# Nanobody mutations at the surface of a DEK C-terminal domain protein

The target is a DEK C-terminal domain-containing protein from the spider genus Trichonephila, and the sequence may represent just one domain. Its binding site is largely helical, with hydrophobic side chains bordered by acidic and polar ones.

Target sequence: MYKNALKEDLIRVVEDLDGTVESTDTIAKLKTKIEKSSTFESDPDFVKTLIQNCIDERVSRNEREATLEKQKVELA

Starting nanobody, 123 residues: QVQLVESGGGLAQAGGSLRLSCAASGRTFSIRIMAWFRQPPGKEREFVAAGLWRRSTTYYADSVKGRFTISRDNAKNTVYLQMNSLKPEDTAVYYCAALDRLSSPDEDTVDYWGQGTQVTVSS

Computed backbone of the complex, before any changes:
């Protein structure tokens, strides 16, 4: 379920599930918060979809930023 | 309860664009997910796109990724579906849907449906 997830992805998922994120939360704590949510109990596949969506959006955003940075260097 | 009213449907050429709107009214504070479904001629209603009501998180059916964008205007309680690069297979009645809980949108989990708006894409 968490393959390729970064801490930032787990933070977003906890927040999408209406959970609270503390600045001291570890990755293990964030996973526990996700897995104890009522949404996970009733629809674990939806939670898997949220996790994968967060990963995909991050990867897509990073690809756009890399392209823009390459364009800036080529124009300099 | 919640009332959903779609608008913006019509006729488009292949490769064209349309923008659908869905205005929500009533007890909208209970909404957790807004979604779009469509029913092609002679087929069952299928999921198109969804967004979490107070979050930026959105997600799409594979068939529309990269072409359709869901967005919202919270001040107007309105959700939009921007449909670009339209294809004849996008021809369907499009429905706005709302869920009062965090769950996968489908016929059994949707709490409120709009009346539907026809989108027709000619080649």
């Amino acid at each position: 379920m968490y393959k390729n997830a970064l801490k930032e992805d787990l933070i977003r998922v906890v927040e999408d599930l209406d959970g609270t994120v503390e600045s001291t939360d570890t990755i293990a704590k964030l996973k526990t918060k996700i897995e104890k949510s009522s949404t996970f109990e009733s629809d674990p596949d939806f939670v898997k979809t949220l996790i994968q969506n967060c990963i995909d959006e991050r990867v897509s955003r990073n690809e756009r930023e890399a392209t823009l940075e390459k364009q800036k260097v080529e124009l300099a | 309860q919640v009332q959903l009213v779609e608008s913006g449907g019509g006729l488009a050429q292949a490769g064209g664009s349309l923008r659908l709107s869905c205005a929500a009214s009533g007890r909208t504070f209970s909404i957790r997910i807004m979604a779009w479904f469509r029913q092609p001629p002679g087929k069952e209603r299928e999921f198109v796109a969804a967004g979490l009501w107070r979050r930026s998180t959105t997600y799409y059916a594979d068939s529309v990724k990269g072409r359709f964008t869901i967005s919202r205007d919270n001040a107007k309680n309105t959700v939009y579906l921007q449909m670009n690069s339209l294809k004849p297979e996008d021809t369907a009645v499009y429905y706005c849907a709302a869920l009062d809980r965090l769950s996968s949108p489908d016929e059994d989990t949707v709490d409120y449906w709009g009346q539907g708006t026809q989108v027709t894409v000619s080649s």

Numbering is sequential along each chain rather than by an antibody scheme. The structures and binding effects described here, however plausible, are computed predictions and not measurements. Each variant is made from and compared with the working design, the best one up to that point.

## The CDR3 and CDR2 loops

The first variant is L102->Y/S103->N/S104->M in CDR3. L102 packs against target L17 and F46, while both serines hydrogen-bond to target D43. For this variant, the interface is predicted to bind far worse, and no reliable pose emerges. Added bulk or the loss of the serine hydroxyls could be responsible, but the three mutations cannot be separated.

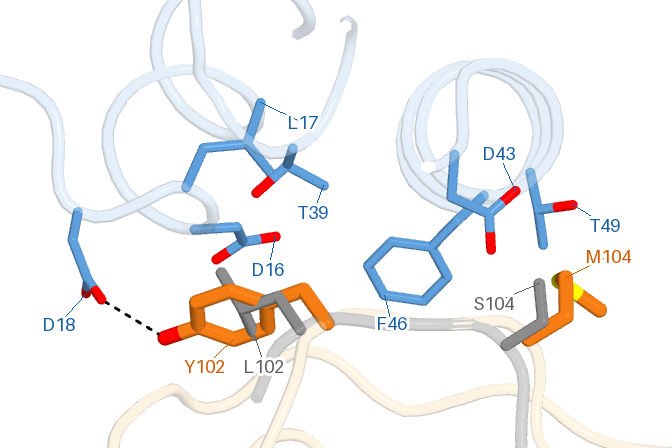
L102->Y and S104->M near target L17, D43 and F46, with old side chains in gray, new ones in orange and target residues in blue. The close-ups each come from a single predicted structure, whose polar contacts are dashed; the text counts only contacts that most of the models share.

R55->I replaces a CDR2 arginine that hydrogen-bonds to the backbone of target E15 and forms a salt bridge with target D18. When it is modeled, the complex is strongly destabilized and has no dependable arrangement. Isoleucine offers neither charge nor a side-chain hydrogen-bond donor, which probably suits this acidic edge poorly.

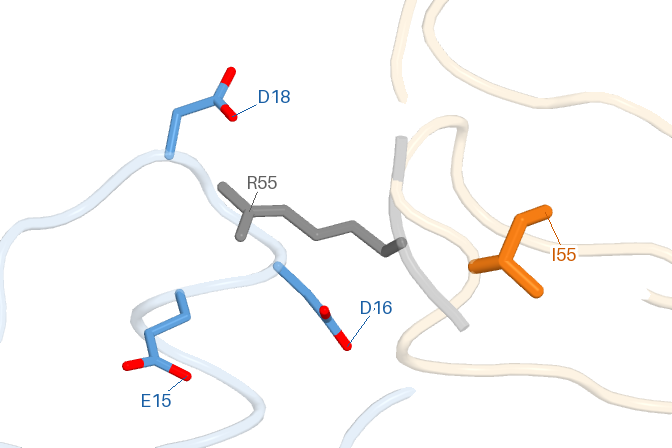
R55->I beside target E15, D16 and D18.

Y59->M changes a CDR2 tyrosine that rests against target F46. The mutation pushes predicted binding upward and enters the working design. Methionine keeps the F46 contact and also reaches target T49, while binder S56 gains a hydrogen bond to target R12. A flexible nonpolar chain may fit this helix face better than a rigid ring.

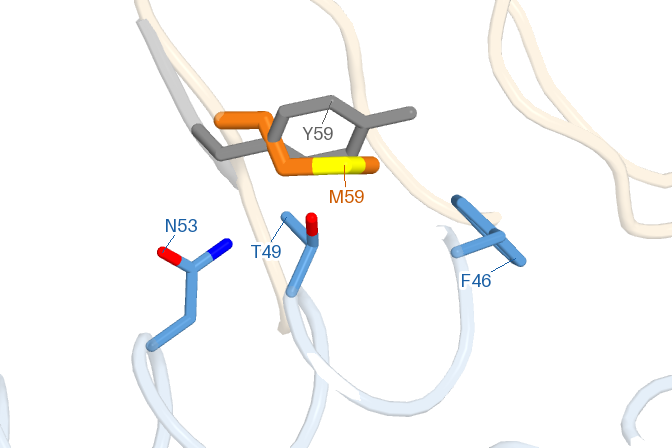
Y59->M with target F46, T49 and N53.

R55->D/T58->H/S103->Y alters three polar contacts: R55 with target E15 and D18, the T58 backbone with target N53, and S103 with target D43. This variant is probably much looser than the working design, and its placement is uncertain. Aspartate at 55 would face like charges, although the two new rings may also contribute.

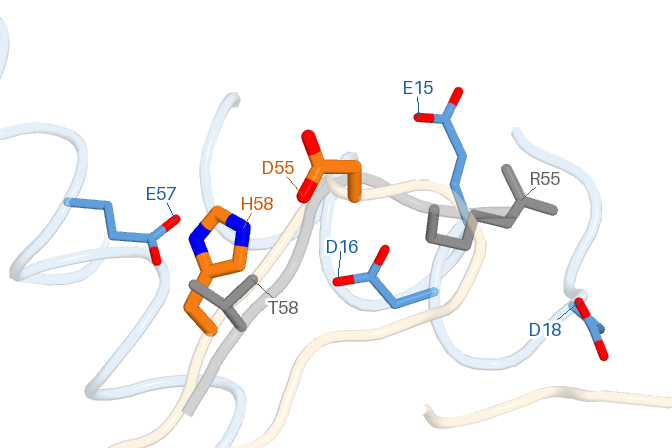
R55->D and T58->H with target E15, D16, D18 and E57.

L52->S/S56->I/T58->V lies wholly in CDR2, where L52 packs against target D16 and L50, S56 bonds to target R12, and the T58 backbone bonds to target N53. Introducing it is expected to lower binding sharply. No convincing pose is found. Reduced packing at 52 and the loss of two hydroxyls are both possible causes.

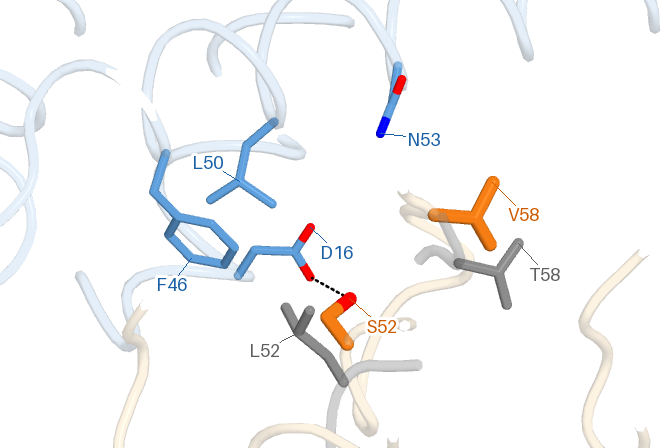
L52->S and T58->V near target D16, F46, L50 and N53.

## Polar contacts along the acidic edges

R55->K exchanges the arginine facing target E15 and D18 for lysine. The resulting interface is predicted to bind about as well, and arginine stays. Lysine preserves the bond to the E15 backbone and the D18 salt bridge, while packing against target D16. A long, positive hydrogen-bond donor appears to be what matters here.

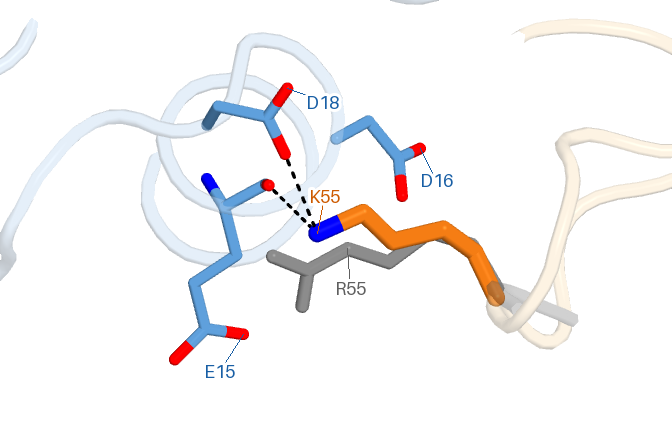
R55->K beside target E15, D16 and D18.

S103->G removes a CDR3 side chain that hydrogen-bonds to target D43. In the model, the stability of the complex is essentially unaffected, and the mutation is not kept. Glycine only grazes target D43 and F46, so the serine's bond seems dispensable, perhaps because binder S104 also engages D43.

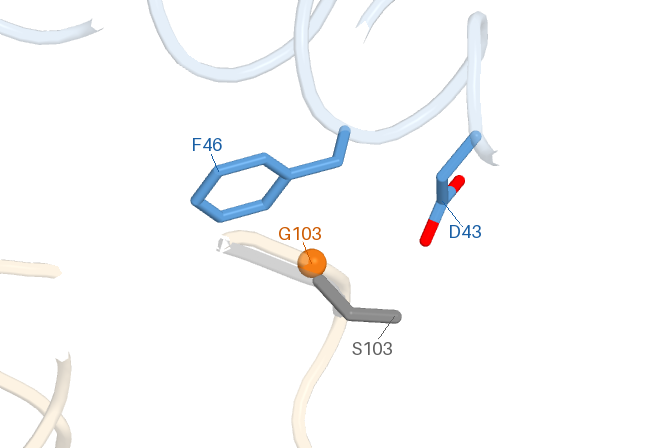
S103->G near target D43 and F46.

R55->S/T57->L/T58->I changes the CDR2 residues that bond to target E15 and D18, R12 and D16, and N53, respectively. Together they push predicted binding steeply downward. S55 bonds to target D16 instead, L57 packs against target L50 and N53, and I58 makes only faint contact with N53. The new contacts apparently cannot replace the lost polar network.

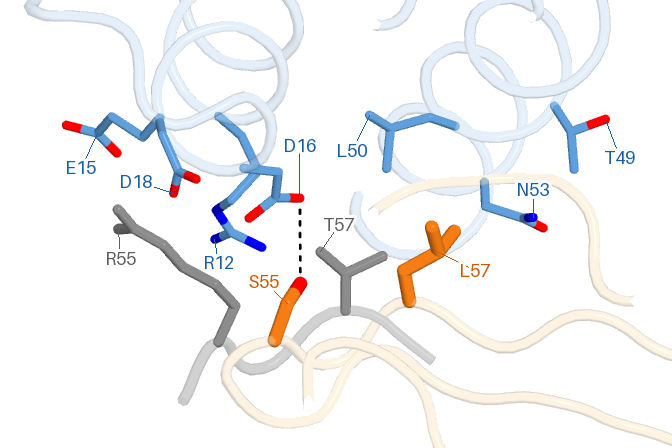
T57->L and R55->S with target R12, E15, D16, D18, L50 and N53.

R32->K changes the CDR1 residue that forms a salt bridge with target D18. The variant is probably indistinguishable from the working design, which keeps its arginine. Lysine makes the same salt bridge, suggesting that either positive group serves.

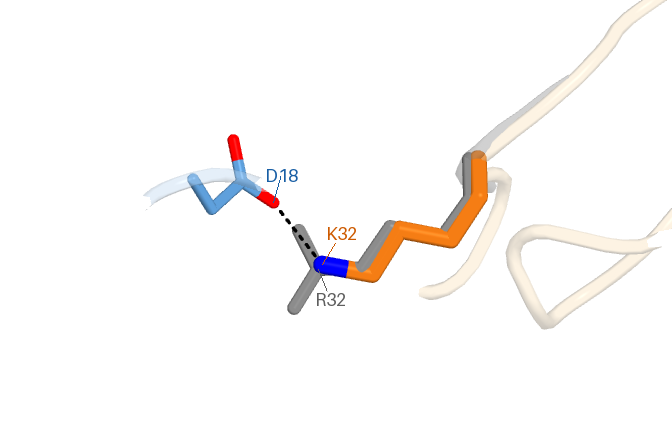
R32->K facing target D18.

## The hydrophobic patch and its rim

M59->Y/E107->R/D108->G restores tyrosine where methionine touches target F46 and T49, and replaces two acidic CDR3 residues with no stable target contact. Introducing these mutations is predicted to weaken binding greatly, leaving no trustworthy pose. The starting design docks with Y59, so the CDR3 changes probably contribute, perhaps through loop shape. The contacts alone do not explain this.

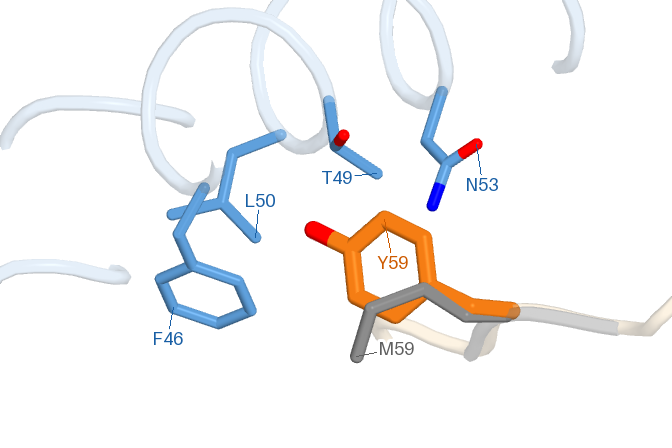
M59->Y laid onto the earlier design's pose, with target F46, T49, L50 and N53.

In S30->G/L102->I/S104->L, S30 of CDR1 has no persistent contact, L102 packs against target L17, T39 and F46, and S104 bonds to target D43 through both backbone and side chain. For this variant, the modeled interface binds far worse. G30 remains unengaged, I102 packs against L17 and F46 and makes a backbone bond to T39, and L104 lies against F46. Losing both bonds from 104 to D43 is a plausible cause, though it is not tested alone.

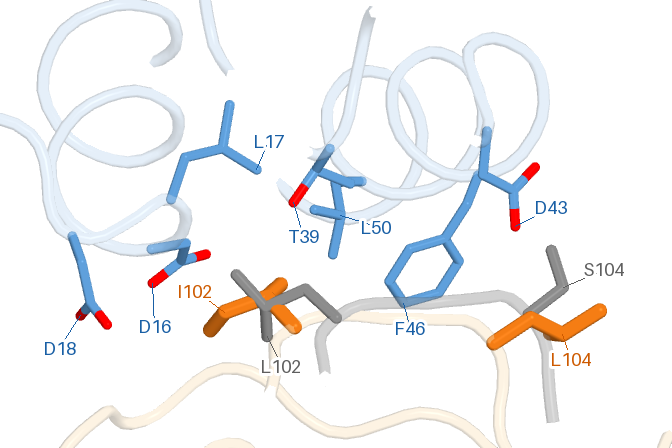
L102->I and S104->L with target L17, T39, D43 and F46.

T57->N/S103->L/S104->G replaces the threonine bonded to target R12 and D16 and both serines bonded to target D43. When it is modeled, the complex is stabilized, and all three mutations join M59 in the working design. N57 hydrogen-bonds to target D16, N53 and the backbone of L50, against which it also packs. L103 only brushes target S42, D43 and F46, while G104 retains the backbone bond to D43.

Elsewhere, binder L102 gains a backbone bond to target T39 but leaves F46, R55 loses its salt bridge with target D18, and S56 loses its bond to target R12. The asparagine amide, which can both donate and accept hydrogen bonds, may drive the gain by bridging two target helices, but no variant isolates it.

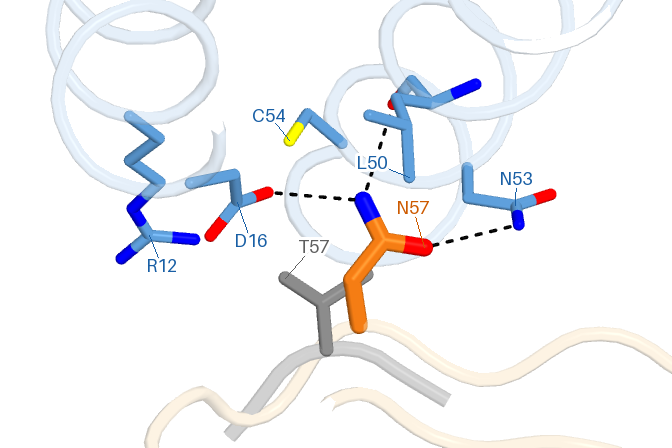
T57->N with target R12, D16, L50, N53 and C54.

## Loop contacts across the site

I33->S/R55->Y/G104->L touches all three CDRs. I33 packs against target F46, R55 bonds to the target E15 backbone and lies along E15 and D16, and the G104 backbone bonds to target D43. The combination drives predicted binding far down, with no well-defined pose. Lost packing at 33, lost charge at 55 and crowding at 104 could each play a part.

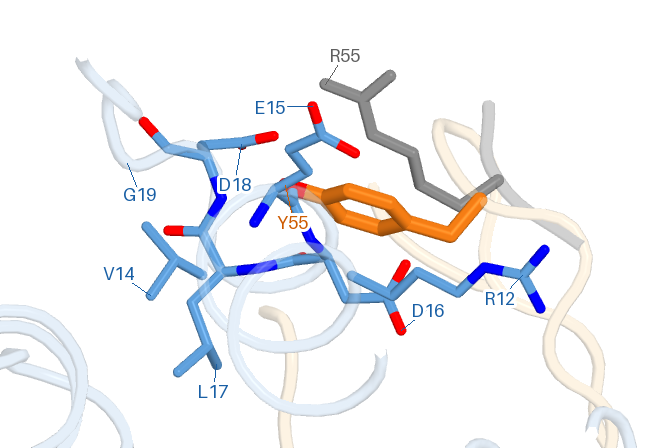
R55->Y laid onto the earlier design's pose, with target E15, D16, L17 and D18.

R55->L acts alone on that arginine, which now contacts target E15 and D16 without the D18 salt bridge. The variant is probably much looser than the working design. Leucine makes no lasting target contact. The value of R55 therefore seems to extend beyond one salt bridge, to its backbone hydrogen bond and its charge near an acidic surface.

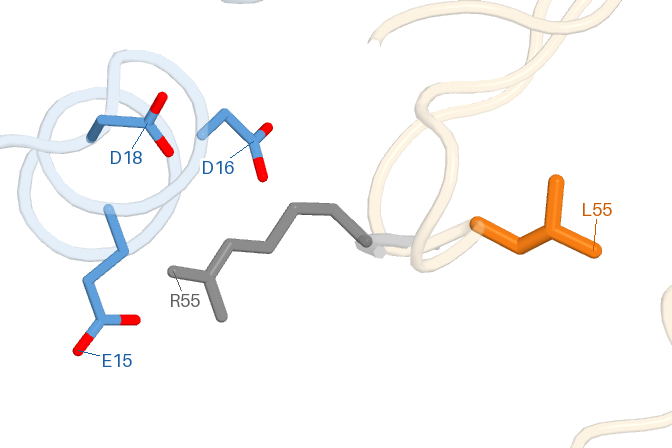
R55->L beside target E15, D16 and D18.

L102->I/L103->P/V110->I lies in CDR3. L102 packs against target L17 and T39 and bonds to T39 through its backbone, L103 lightly touches target S42, D43 and F46, and V110 has no regular contact. Introducing the set is expected to reduce binding severely, and the pose is unresolved. Proline and a beta-branched neighbor may distort the loop that meets T39 and D43.

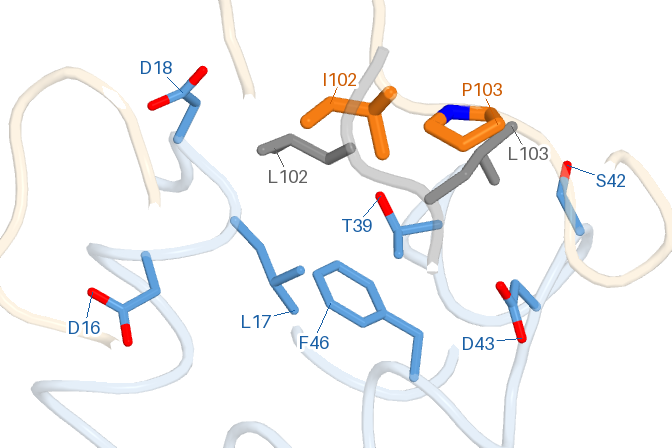
L102->I and L103->P laid onto the earlier design's pose, with target L17, T39, S42, D43 and F46.

L52->D changes the CDR2 leucine packed against target D16. For this variant, the interface is predicted to bind far worse, with no credible pose. The mutation shortens a packing side chain and would place one carboxylate beside another, so lost contact and repulsion probably combine.

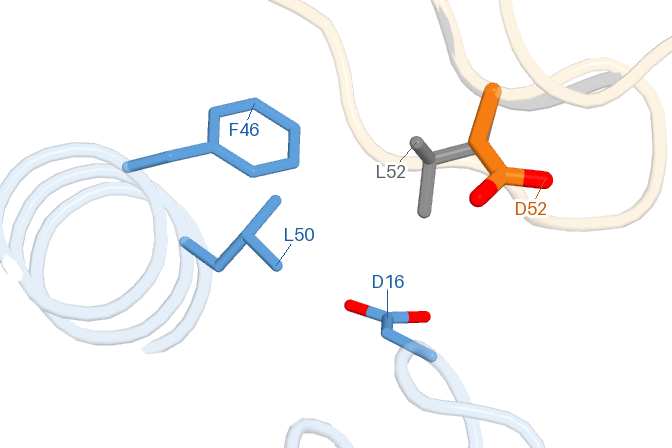
L52->D laid onto the earlier design's pose, with target D16, F46 and L50.

N57->H/L102->Q/G104->E replaces the asparagine linking target D16, L50 and N53, the leucine on target L17 and T39, and the glycine bonded to target D43. When it is modeled, the complex is greatly destabilized and lacks a reliable pose. Histidine may not reproduce the amide's bonds, glutamine brings polarity to a packing site, and glutamate could repel D43. Their individual effects are unknown.

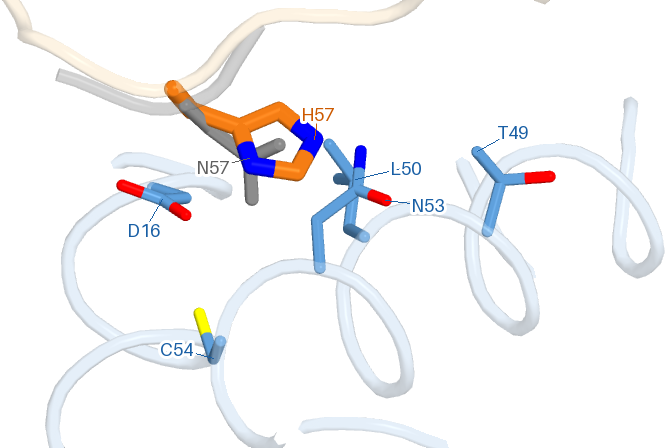
N57->H laid onto the earlier design's pose, with target D16, L50 and N53.

## The overall interface

The best design carries T57->N/Y59->M/S103->L/S104->G. It is predicted to bind far better than the starting nanobody, and its interface is modeled with confidence.

Final sequence: QVQLVESGGGLAQAGGSLRLSCAASGRTFSIRIMAWFRQPPGKEREFVAAGLWRRSNTMYADSVKGRFTISRDNAKNTVYLQMNSLKPEDTAVYYCAALDRLLGPDEDTVDYWGQGTQVTVSS

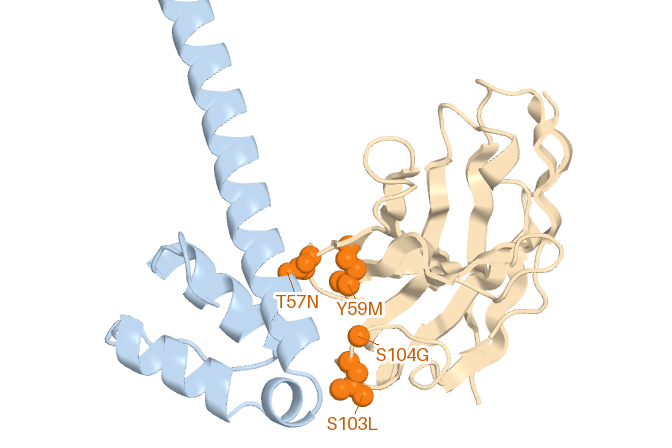
The final complex, with the target in pale blue, the binder in pale orange and side chains that differ from the start as orange spheres.

The predictions favor a binder that meets the target's acidic E15, D16 and D18 with long, positive side chains. Arginine or lysine serves at binder positions 32 and 55, whereas isoleucine or leucine at 55 is very costly even alone. Leucine suits position 52, and aspartate there, beside target D16, is best avoided.

Over the hydrophobic patch, the favored design places I33 and M59 on target F46, and L102 on target L17 and T39. Methionine outperforms tyrosine at 59, while the evidence for 33 and 102 comes only from combined mutations.

At the rim, N57 connects target D16, L50 and N53, and the backbones of binder residues 58, 102 and 104 bond to target N53, T39 and D43, respectively. Position 103 accepts serine, glycine or leucine. Position 104 appears to need a small residue, serine or glycine, since every variant with a larger or acidic one there is predicted to bind far worse, though always alongside other mutations.